The starting design was an antibody Fv that sat against a largely helical, acidic face of its target, an acyl carrier protein from Streptomyces.

Target sequence: MSARATQSLIDVYREITHLAADADVDLDAPLSDTLHWDSVSQIELIVNAEELYGVRLGEADIRDCRTLGDFIASVERRADAG

Starting design: VH: QVQLVQSGAEVKKPGSSVKVSCKASGGSFRYDILSWVRQAPGQGLEWMGWIIQYYGATNYAQKFQGRVIITADESSNTAYMELNSLKSEDTAVYYCAKLVGFPRPGVRTDGPGDRDIWGQGTMVTVSS VL: DIVLTQTPLSLPVSLGDQASISCRSSQSLLRALGKTYFHWYLQKPGQSPKLLIYKVSNRYSGVPDRFSGSGSGTDFTLKISRVEAEDLGVYFCSQSYSFSTVTFGAGTKLELK

Predicted structure:
């Protein structure tokens, strides 16, 4: 379940950031360096993650995420705790 | 049932501003995407922007960027839309609405979410 | 900007007729995950718009089965199998392909001949 949800989230990330559908995604790259990353893109990613994992994310779940990998790990922890 | 109740009709002069309120009753819109949509007399629907109160996030249609401010007050369960530098072309009915067509926070369904909910509309007339 | 073009803009009918309304998008509305956020609304005089069909083909609660939606990509259709008096009004298509924007078609007025 989480592996399929994680793959779906990466697909959403590619679309939001205008990457090719099969592009390699570096989970460790800083989100601040992503060319099409803005506040609306961030909200879009968050809302899609909440829908995919069936969770609600608070500020504490997001505050220290610097990479997509950090974000995925935080979402997975919330989903496992839930 | 959540209902969206809007403030009353307003008549404004060109160059002024209007602030329309939208109060949720029977529930909260804190976690919802709440949109503002307008309709000029005899015309179609025009989306203006949305707010997600939980994230403190707003987004505006490009046409209204710089003139519209959407806010919310959690304690009163009320959202507001302010449109500045009014022109006669801004004469319209202004709706607040929970629109379908967005992913919904914390819901794993392809359904329309809780409901499609529109306020009753607020007529704003801009005339000299 | 995604533009939705409705045809026809006016559709005169007799009660009991079939009716068909088209909506074409300037670009594909197919999202990642195979989703299409395309909807139909009906607005009767003096009322707010009301949702009829969501996500292409799903009837909203309380909508009679004489209404059906279909389509994919750029081309979408609303059909009414037998028009009744309460079906008269203006029909709008709507999309939210990009999370950040919503657009509506110009509307189709369904009216008696």
């Amino acid at each position: 379940m989480s592996a399929r949800a994680t793959q779906s989230l990466i697909d959403v990330y590619r679309e939001i950031t205008h990457l090719a559908a099969d592009a390699d995604v570096d989970l460790d790259a800083p989100l601040s360096d992503t060319l099409h990353w803005d506040s609306v893109s961030q909200i879009e990613l968050i809302v899609n993650a909440e829908e995919l994992y069936g969770v609600r994310l608070g500020e504490a779940d997001i505050r220290d995420c610097r990479t997509l990998g950090d974000f995925i790990a935080s979402v997975e922890r919330r989903a496992d705790a839930g | 049932q959540v209902q969206l109740v809007q403030s009353g009709a307003e008549v404004k002069k060109p160059g002024s501003s209007v602030k329309v309120s939208c109060k949720a009753s029977g529930g909260s819109f804190r976690y919802d995407i709440l949109s503002w949509v307008r309709q000029a007399p005899g015309q179609g629907l025009e989306w203006m922007g949305w707010i997600i109160q939980y994230y403190g996030a707003t987004n505006y249609a490009q046409k209204f960027q710089g003139r519209v401010i959407i806010t919310a007050d959690e304690s009163s369960n009320t959202a507001y839309m302010e449109l500045n530098s009014l022109k006669s072309e801004d004469t319209a009915v202004y709706y607040c609405a929970k629109l379908v067509g967005f992913p919904r926070p914390g819901v794993r369904t392809d359904g329309p979410g809780d409901r499609d909910i529109w306020g009753q509309g607020t007529m704003v007339t801009v005339s000299s | 900007d995604i533009v939705l073009t409705q045809t026809p803009l006016s559709l005169p009918v007799s009660l009991g007729d079939q009716a068909s309304i088209s909506c074409r998008s300037s670009q594909s509305l197919l999202r990642a995950l195979g989703k299409t956020y395309f909807h139909w609304y009906l607005q009767k005089p003096g009322q707010s718009p009301k949702l009829l069909i969501y996500k292409v083909s799903n009837r909203y609660s309380g909508v009679p089965d004489r209404f059906s939606g279909s389509g994919s990509g750029t081309d979408f259709t609303l059909k009414i199998s037998r028009v009744e008096a309460e079906d008269l009004g203006v029909y709008f298509c709507s999309q939210s392909y990009s999370f950040s924007t919503v657009t509506f078609g110009a509307g189709t007025k369904l009216e008696l001949k």

All structures and outcomes described here came from computation, not measurement, and may not reflect real binding. Numbering runs sequentially along each chain, and numbered residues without a heavy-chain or light-chain label belong to the target.

Heavy-chain Tyr55 and light-chain Phe99 covered a hydrophobic patch formed by Ile43, Ile46 and Val47. Nearby, light-chain Arg31 formed salt bridges with Glu15 and Glu44, and light-chain Lys35 paired with Glu51.

The first design, light-chain A32S, was predicted to perform on par with the start. Serine kept this CDR-L1 position's packing and backbone hydrogen bond with Glu15 and added a side-chain hydrogen bond, which may only have replaced one to water. Alanine was retained.

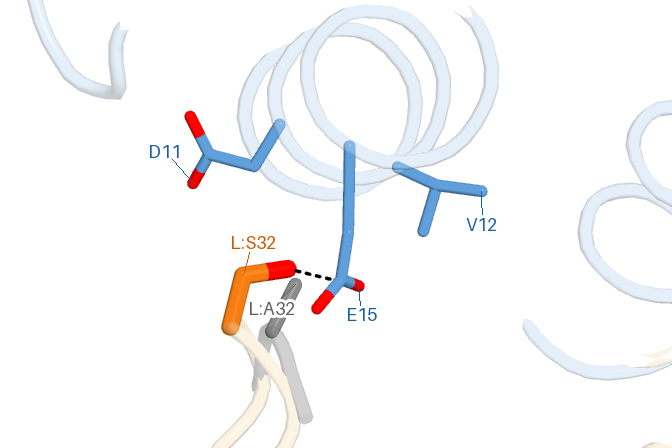
Light-chain A32S is shown near Val12 and Glu15, with the old side chain gray, the new one orange and target residues blue. Here and below, any dashes link polar atoms that lie close in one sampled model; the text goes by what most predictions agree on, which may be fewer bonds.

With light-chain F99L and S100R together in CDR-L3, the modelled grip on the target was tighter than before. Leucine gave up Val47 but stayed against Ile43 and Glu44, gaining a backbone hydrogen bond to the latter. Where serine had only grazed Val40, arginine rested against it, hydrogen-bonded to Ser41 and formed a salt bridge with Asp38. Either swap could have contributed, and both were carried forward.

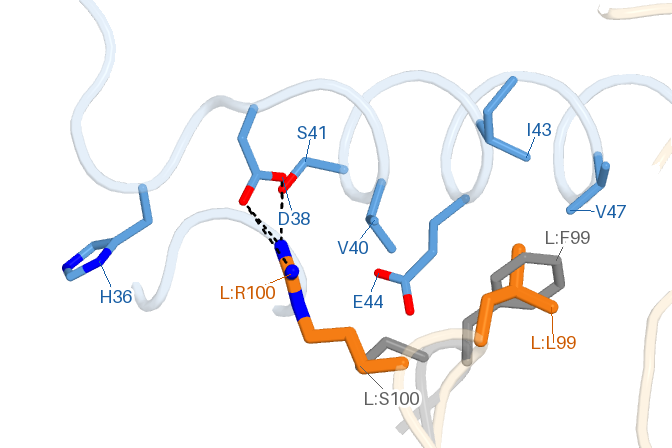
Light-chain F99L and S100R are shown with Asp38, Val40, Ser41, Ile43 and Glu44.

After heavy-chain I33F, predicted binding moved upward from the best design so far. Isoleucine had made no lasting contact from CDR-H1, whereas the longer phenylalanine reached Ile43, probably burying more of the hydrophobic patch. Heavy-chain Tyr55 also gained contact with Val47 and Gly58, while heavy-chain Ala57 left Ile43. The swap was kept.

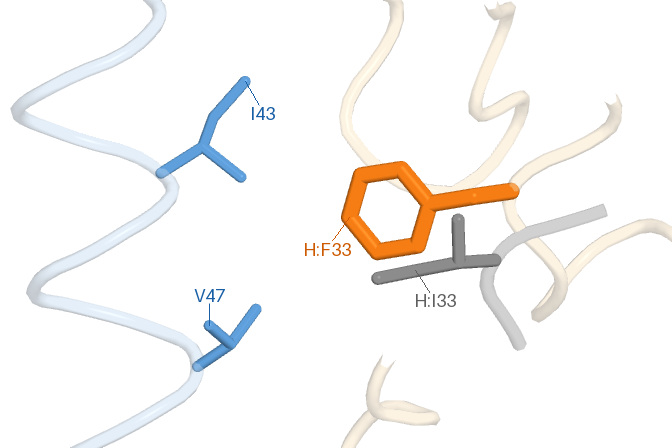
Heavy-chain I33F is shown with Ile43 and Val47.

The light-chain L99K design was predicted to perform worse than the best design so far. Lysine lost leucine's packing against Ile43 and Glu44 and only brushed Glu44 and Val47. It apparently sacrificed a close fit without earning a salt bridge, and leucine stayed.

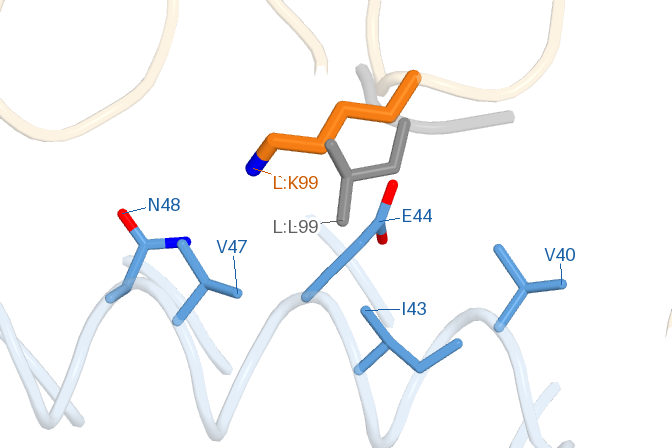
Light-chain L99K is shown with Ile43, Glu44 and Val47.

Light-chain R100Y left the computed grip neither tighter nor looser. Tyrosine replaced the salt bridge to Asp38 with a hydrogen bond and packing, still lay against Val40, and bonded to the backbone of Ser41. These contacts seemed to compensate for the missing charge, but arginine was retained.

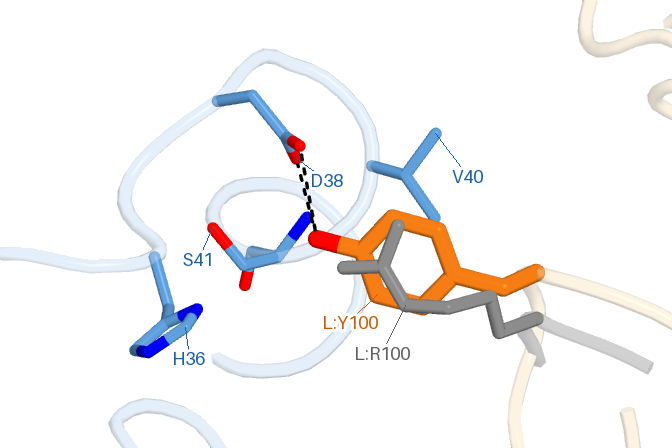
Light-chain R100Y is shown with Asp38, Val40 and Ser41.

Following heavy-chain T109S, predicted binding moved neither up nor down. Both side chains merely skimmed Glu51 from CDR-H3, so threonine's extra methyl group probably mattered little. The swap was not adopted.

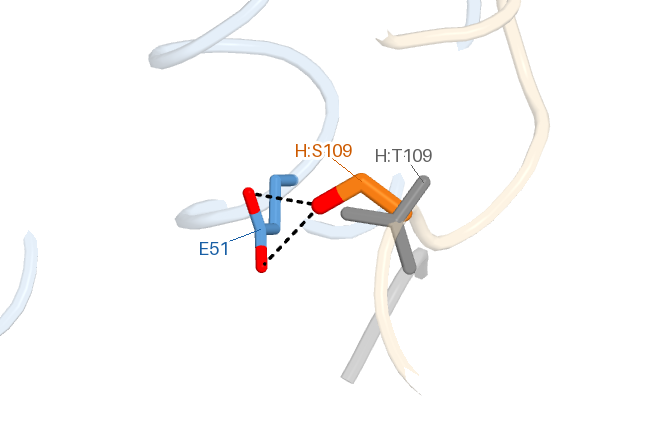
Heavy-chain T109S is shown with Glu51.

A design combining light-chain L33R and R100F was expected to perform worse than the best design so far. The new arginine exchanged leucine's contact with Ser8 for a hydrogen bond to Asn48 and a salt bridge to Glu51. Phenylalanine lay against Val40 and Ser41 but could not maintain the polar bonds to Asp38 and Ser41, and light-chain Tyr97 lost its hydrogen bond to Glu15. The losses apparently outweighed the gains, and both swaps were dropped.

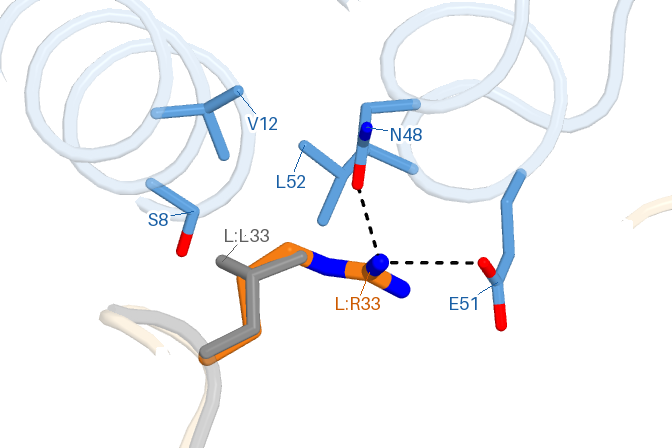
Light-chain L33R is shown with Ser8, Val12, Asn48 and Glu51.

With heavy-chain Y31F, the modelled grip was about the same as before. Removing the hydroxyl ended steady contact with Arg56, suggesting that this contact contributed little. Tyrosine remained.

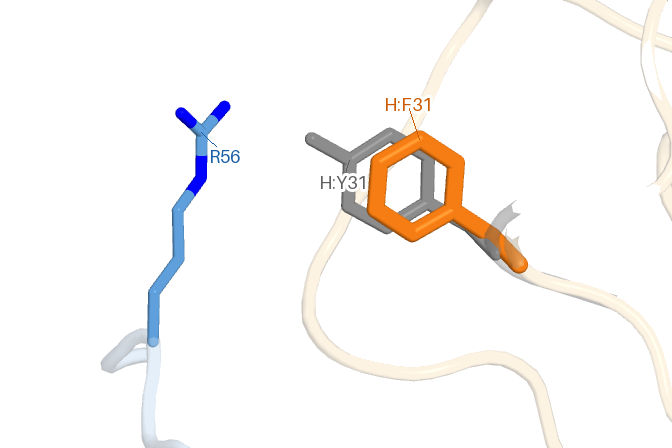
Heavy-chain Y31F is shown with Arg56.

After heavy-chain Y55H and G106R, made together with light-chain R31K, predicted binding rose. Histidine preserved tyrosine's contacts with Ile43, Ile46 and Glu50 but not Val47 or Gly58. The new arginine found no steady partner, and lysine maintained the salt bridges to Glu15 and Glu44. Elsewhere, heavy-chain Phe33 reached Val47 and heavy-chain Ala57 returned to Ile43, while light-chain Lys35 lost its salt bridge. These mixed changes did not clearly explain the gain, but all three swaps were carried forward.

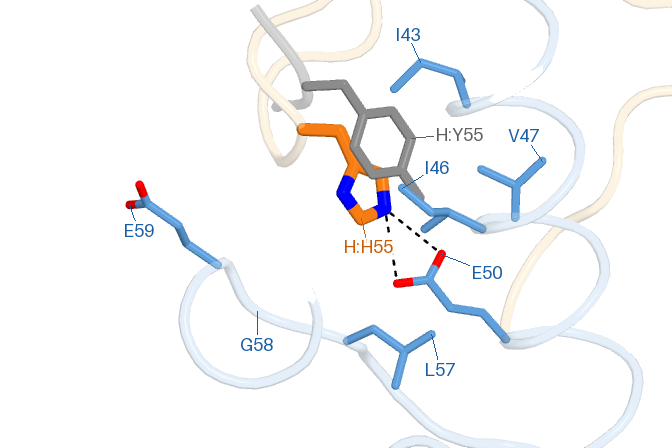
Heavy-chain Y55H is shown with Ile43, Ile46, Val47 and Glu50.

The design with heavy-chain P103Y and P105K was predicted to fall short of the best design so far. Heavy-chain Pro103 had rested on Val47, Asn48 and Glu51, and heavy-chain Pro105 on Glu50. Tyrosine made no stable contact, and lysine scarcely reached Glu51. The rigid prolines may have shaped CDR-H3 to fit the helix, and both were retained.

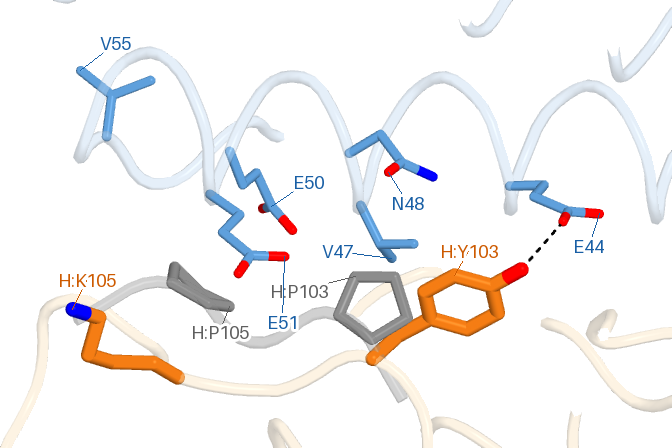
Heavy-chain P103Y and P105K are shown with Val47, Asn48, Glu50 and Glu51.

Heavy-chain H55F and R106G together tightened the computed grip. Phenylalanine lost histidine's hydrogen bond to Glu50 but spread across Ile43, Ile46, Val47, Gly58 and Glu59. The restored glycine bonded to Glu50 through its backbone, where arginine had made no lasting contact. In CDR-H2, heavy-chain Trp50 also met Val40, and heavy-chain Tyr54 regained a hydrogen bond to the backbone of Leu57. The pair plausibly covered the hydrophobic patch better while still giving Glu50 a partner, and both swaps were kept.

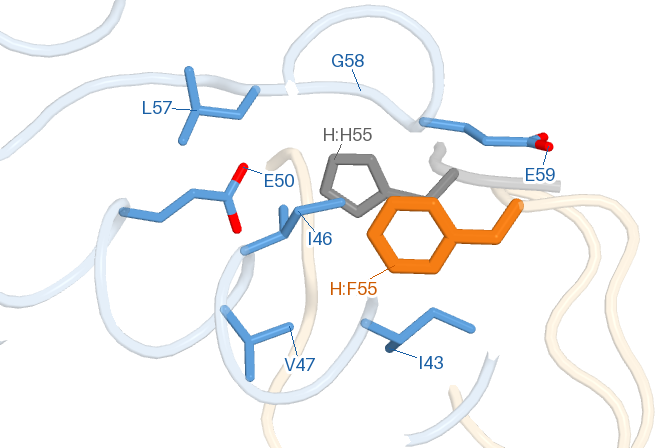
Heavy-chain H55F is shown with Ile43, Ile46, Val47, Gly58 and Glu59.

After light-chain L99W, predicted binding moved downward. Tryptophan touched Glu44 and Val47 but lost Ile43 and the backbone hydrogen bond to Glu44. Heavy-chain Phe33 and heavy-chain Pro105 also lost their hold on the patch, suggesting that the bulky ring disturbed its neighbours. Leucine was retained.

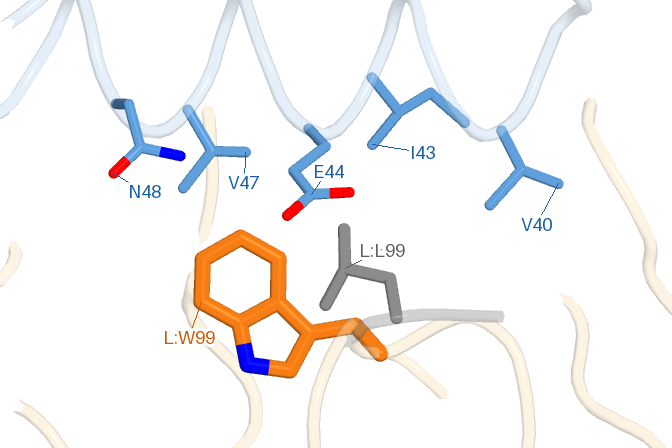
Light-chain L99W is shown with Ile43, Glu44 and Val47.

The design carrying heavy-chain P105M and G106E was expected to perform worse than the best design so far. Methionine contacted Val47 as proline had, but glutamate lost glycine's backbone hydrogen bond to Glu50 and only grazed Arg56. An added negative charge near an acidic surface may also have been unfavorable. Neither swap was kept.

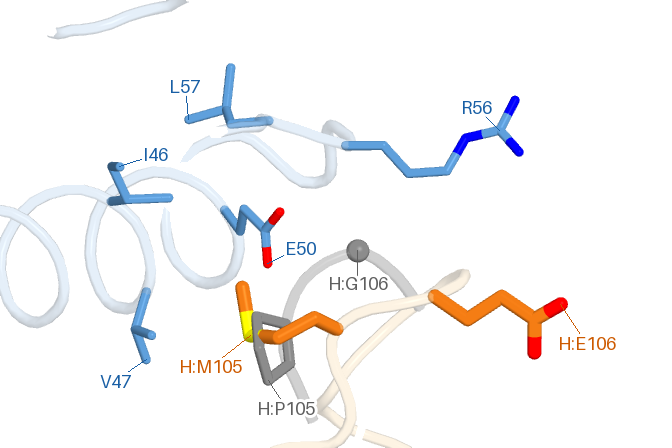
Heavy-chain P105M and G106E are shown with Val47, Glu50 and Arg56.

With heavy-chain Y31Q and light-chain L99R, the modelled grip was looser than before. Neither tyrosine nor glutamine steadily engaged the target at this stage. Arginine formed a salt bridge with Glu44 but surrendered leucine's packing and backbone hydrogen bond, and heavy-chain Pro105 left Val47. Charge pairing appeared a poor substitute for fit here, although the swaps were not separated. Both were discarded.

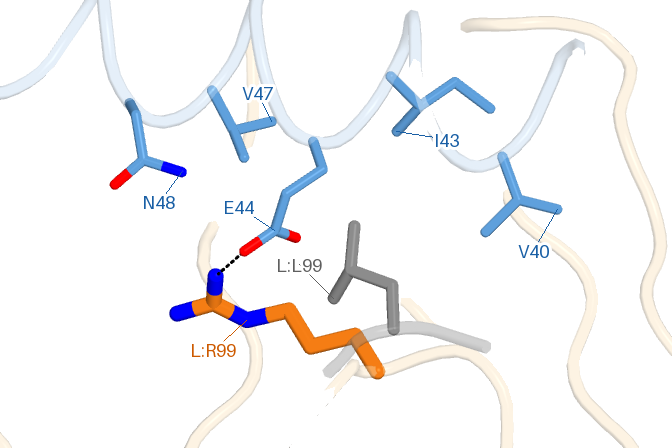
Light-chain L99R is shown with Ile43, Glu44 and Val47.

Following heavy-chain G106H and light-chain L99F, predicted binding fell sharply. Histidine kept the backbone hydrogen bond to Glu50 and added contact with Arg56. Phenylalanine still lay against Ile43 and Glu44 but lacked leucine's backbone hydrogen bond. These modest differences did not account for so large a drop, and neither swap was adopted.

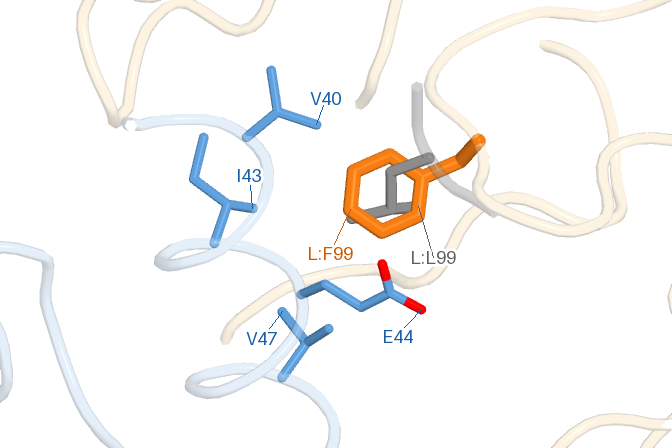
Light-chain L99F is shown with Ile43, Glu44 and Val47.

The design with heavy-chain F33Y and G106A was predicted to perform worse than the best design so far. Tyrosine still met Ile43, and alanine kept the backbone hydrogen bond to Glu50 while adding packing there. However, heavy-chain Tyr54 lost its packing against Leu57, and heavy-chain Phe55 left Gly58. The added hydroxyl or methyl group may have shifted CDR-H2 away from this target loop. Both swaps were dropped.

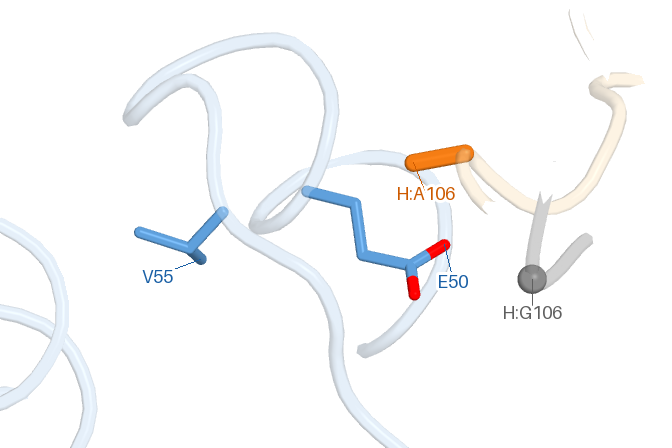
Heavy-chain G106A is shown with Glu50 and Val55, with the earlier binder superimposed on the new pose.

The best design overall was the one produced by heavy-chain H55F and R106G, and its predicted binding was far better than that of the start, with a confidently modelled interface. Its net swaps were heavy-chain I33F and Y55F and light-chain R31K, F99L and S100R.

Final design: VH: QVQLVQSGAEVKKPGSSVKVSCKASGGSFRYDFLSWVRQAPGQGLEWMGWIIQYFGATNYAQKFQGRVIITADESSNTAYMELNSLKSEDTAVYYCAKLVGFPRPGVRTDGPGDRDIWGQGTMVTVSS VL: DIVLTQTPLSLPVSLGDQASISCRSSQSLLKALGKTYFHWYLQKPGQSPKLLIYKVSNRYSGVPDRFSGSGSGTDFTLKISRVEAEDLGVYFCSQSYSLRTVTFGAGTKLELK

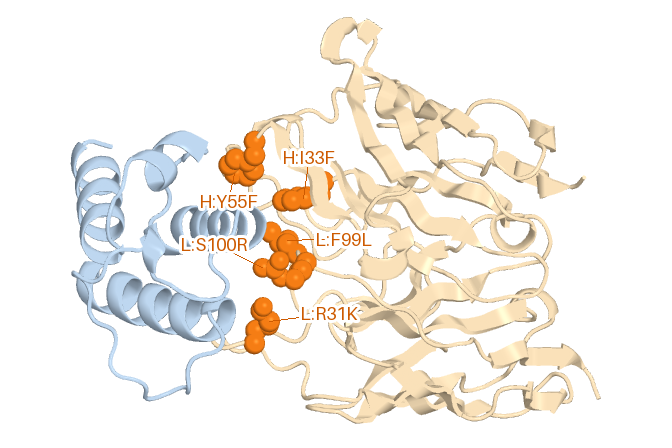
The final complex is shown with the target pale blue, the binder pale orange and side chains that differ from the start as orange spheres.

Overall, the predictions favored a binder that covered Ile43, Ile46 and Val47 with closely fitting nonpolar side chains: phenylalanine at heavy-chain positions 33 and 55, proline at heavy-chain positions 103 and 105, and leucine at light-chain position 99. Around this core they favored polar partners for the target's acids. These were lysine or arginine at light-chain position 31 for Glu15, arginine or tyrosine at light-chain position 100 for Asp38, and the backbone of heavy-chain Gly106 for Glu50.

The predictions argued most clearly against positively charged or bulky aromatic side chains at light-chain position 99. Replacing the two CDR-H3 prolines or light-chain Leu33 also looked unfavorable, as did glutamate, histidine or alanine at heavy-chain position 106, although each of these swaps was tested only alongside another.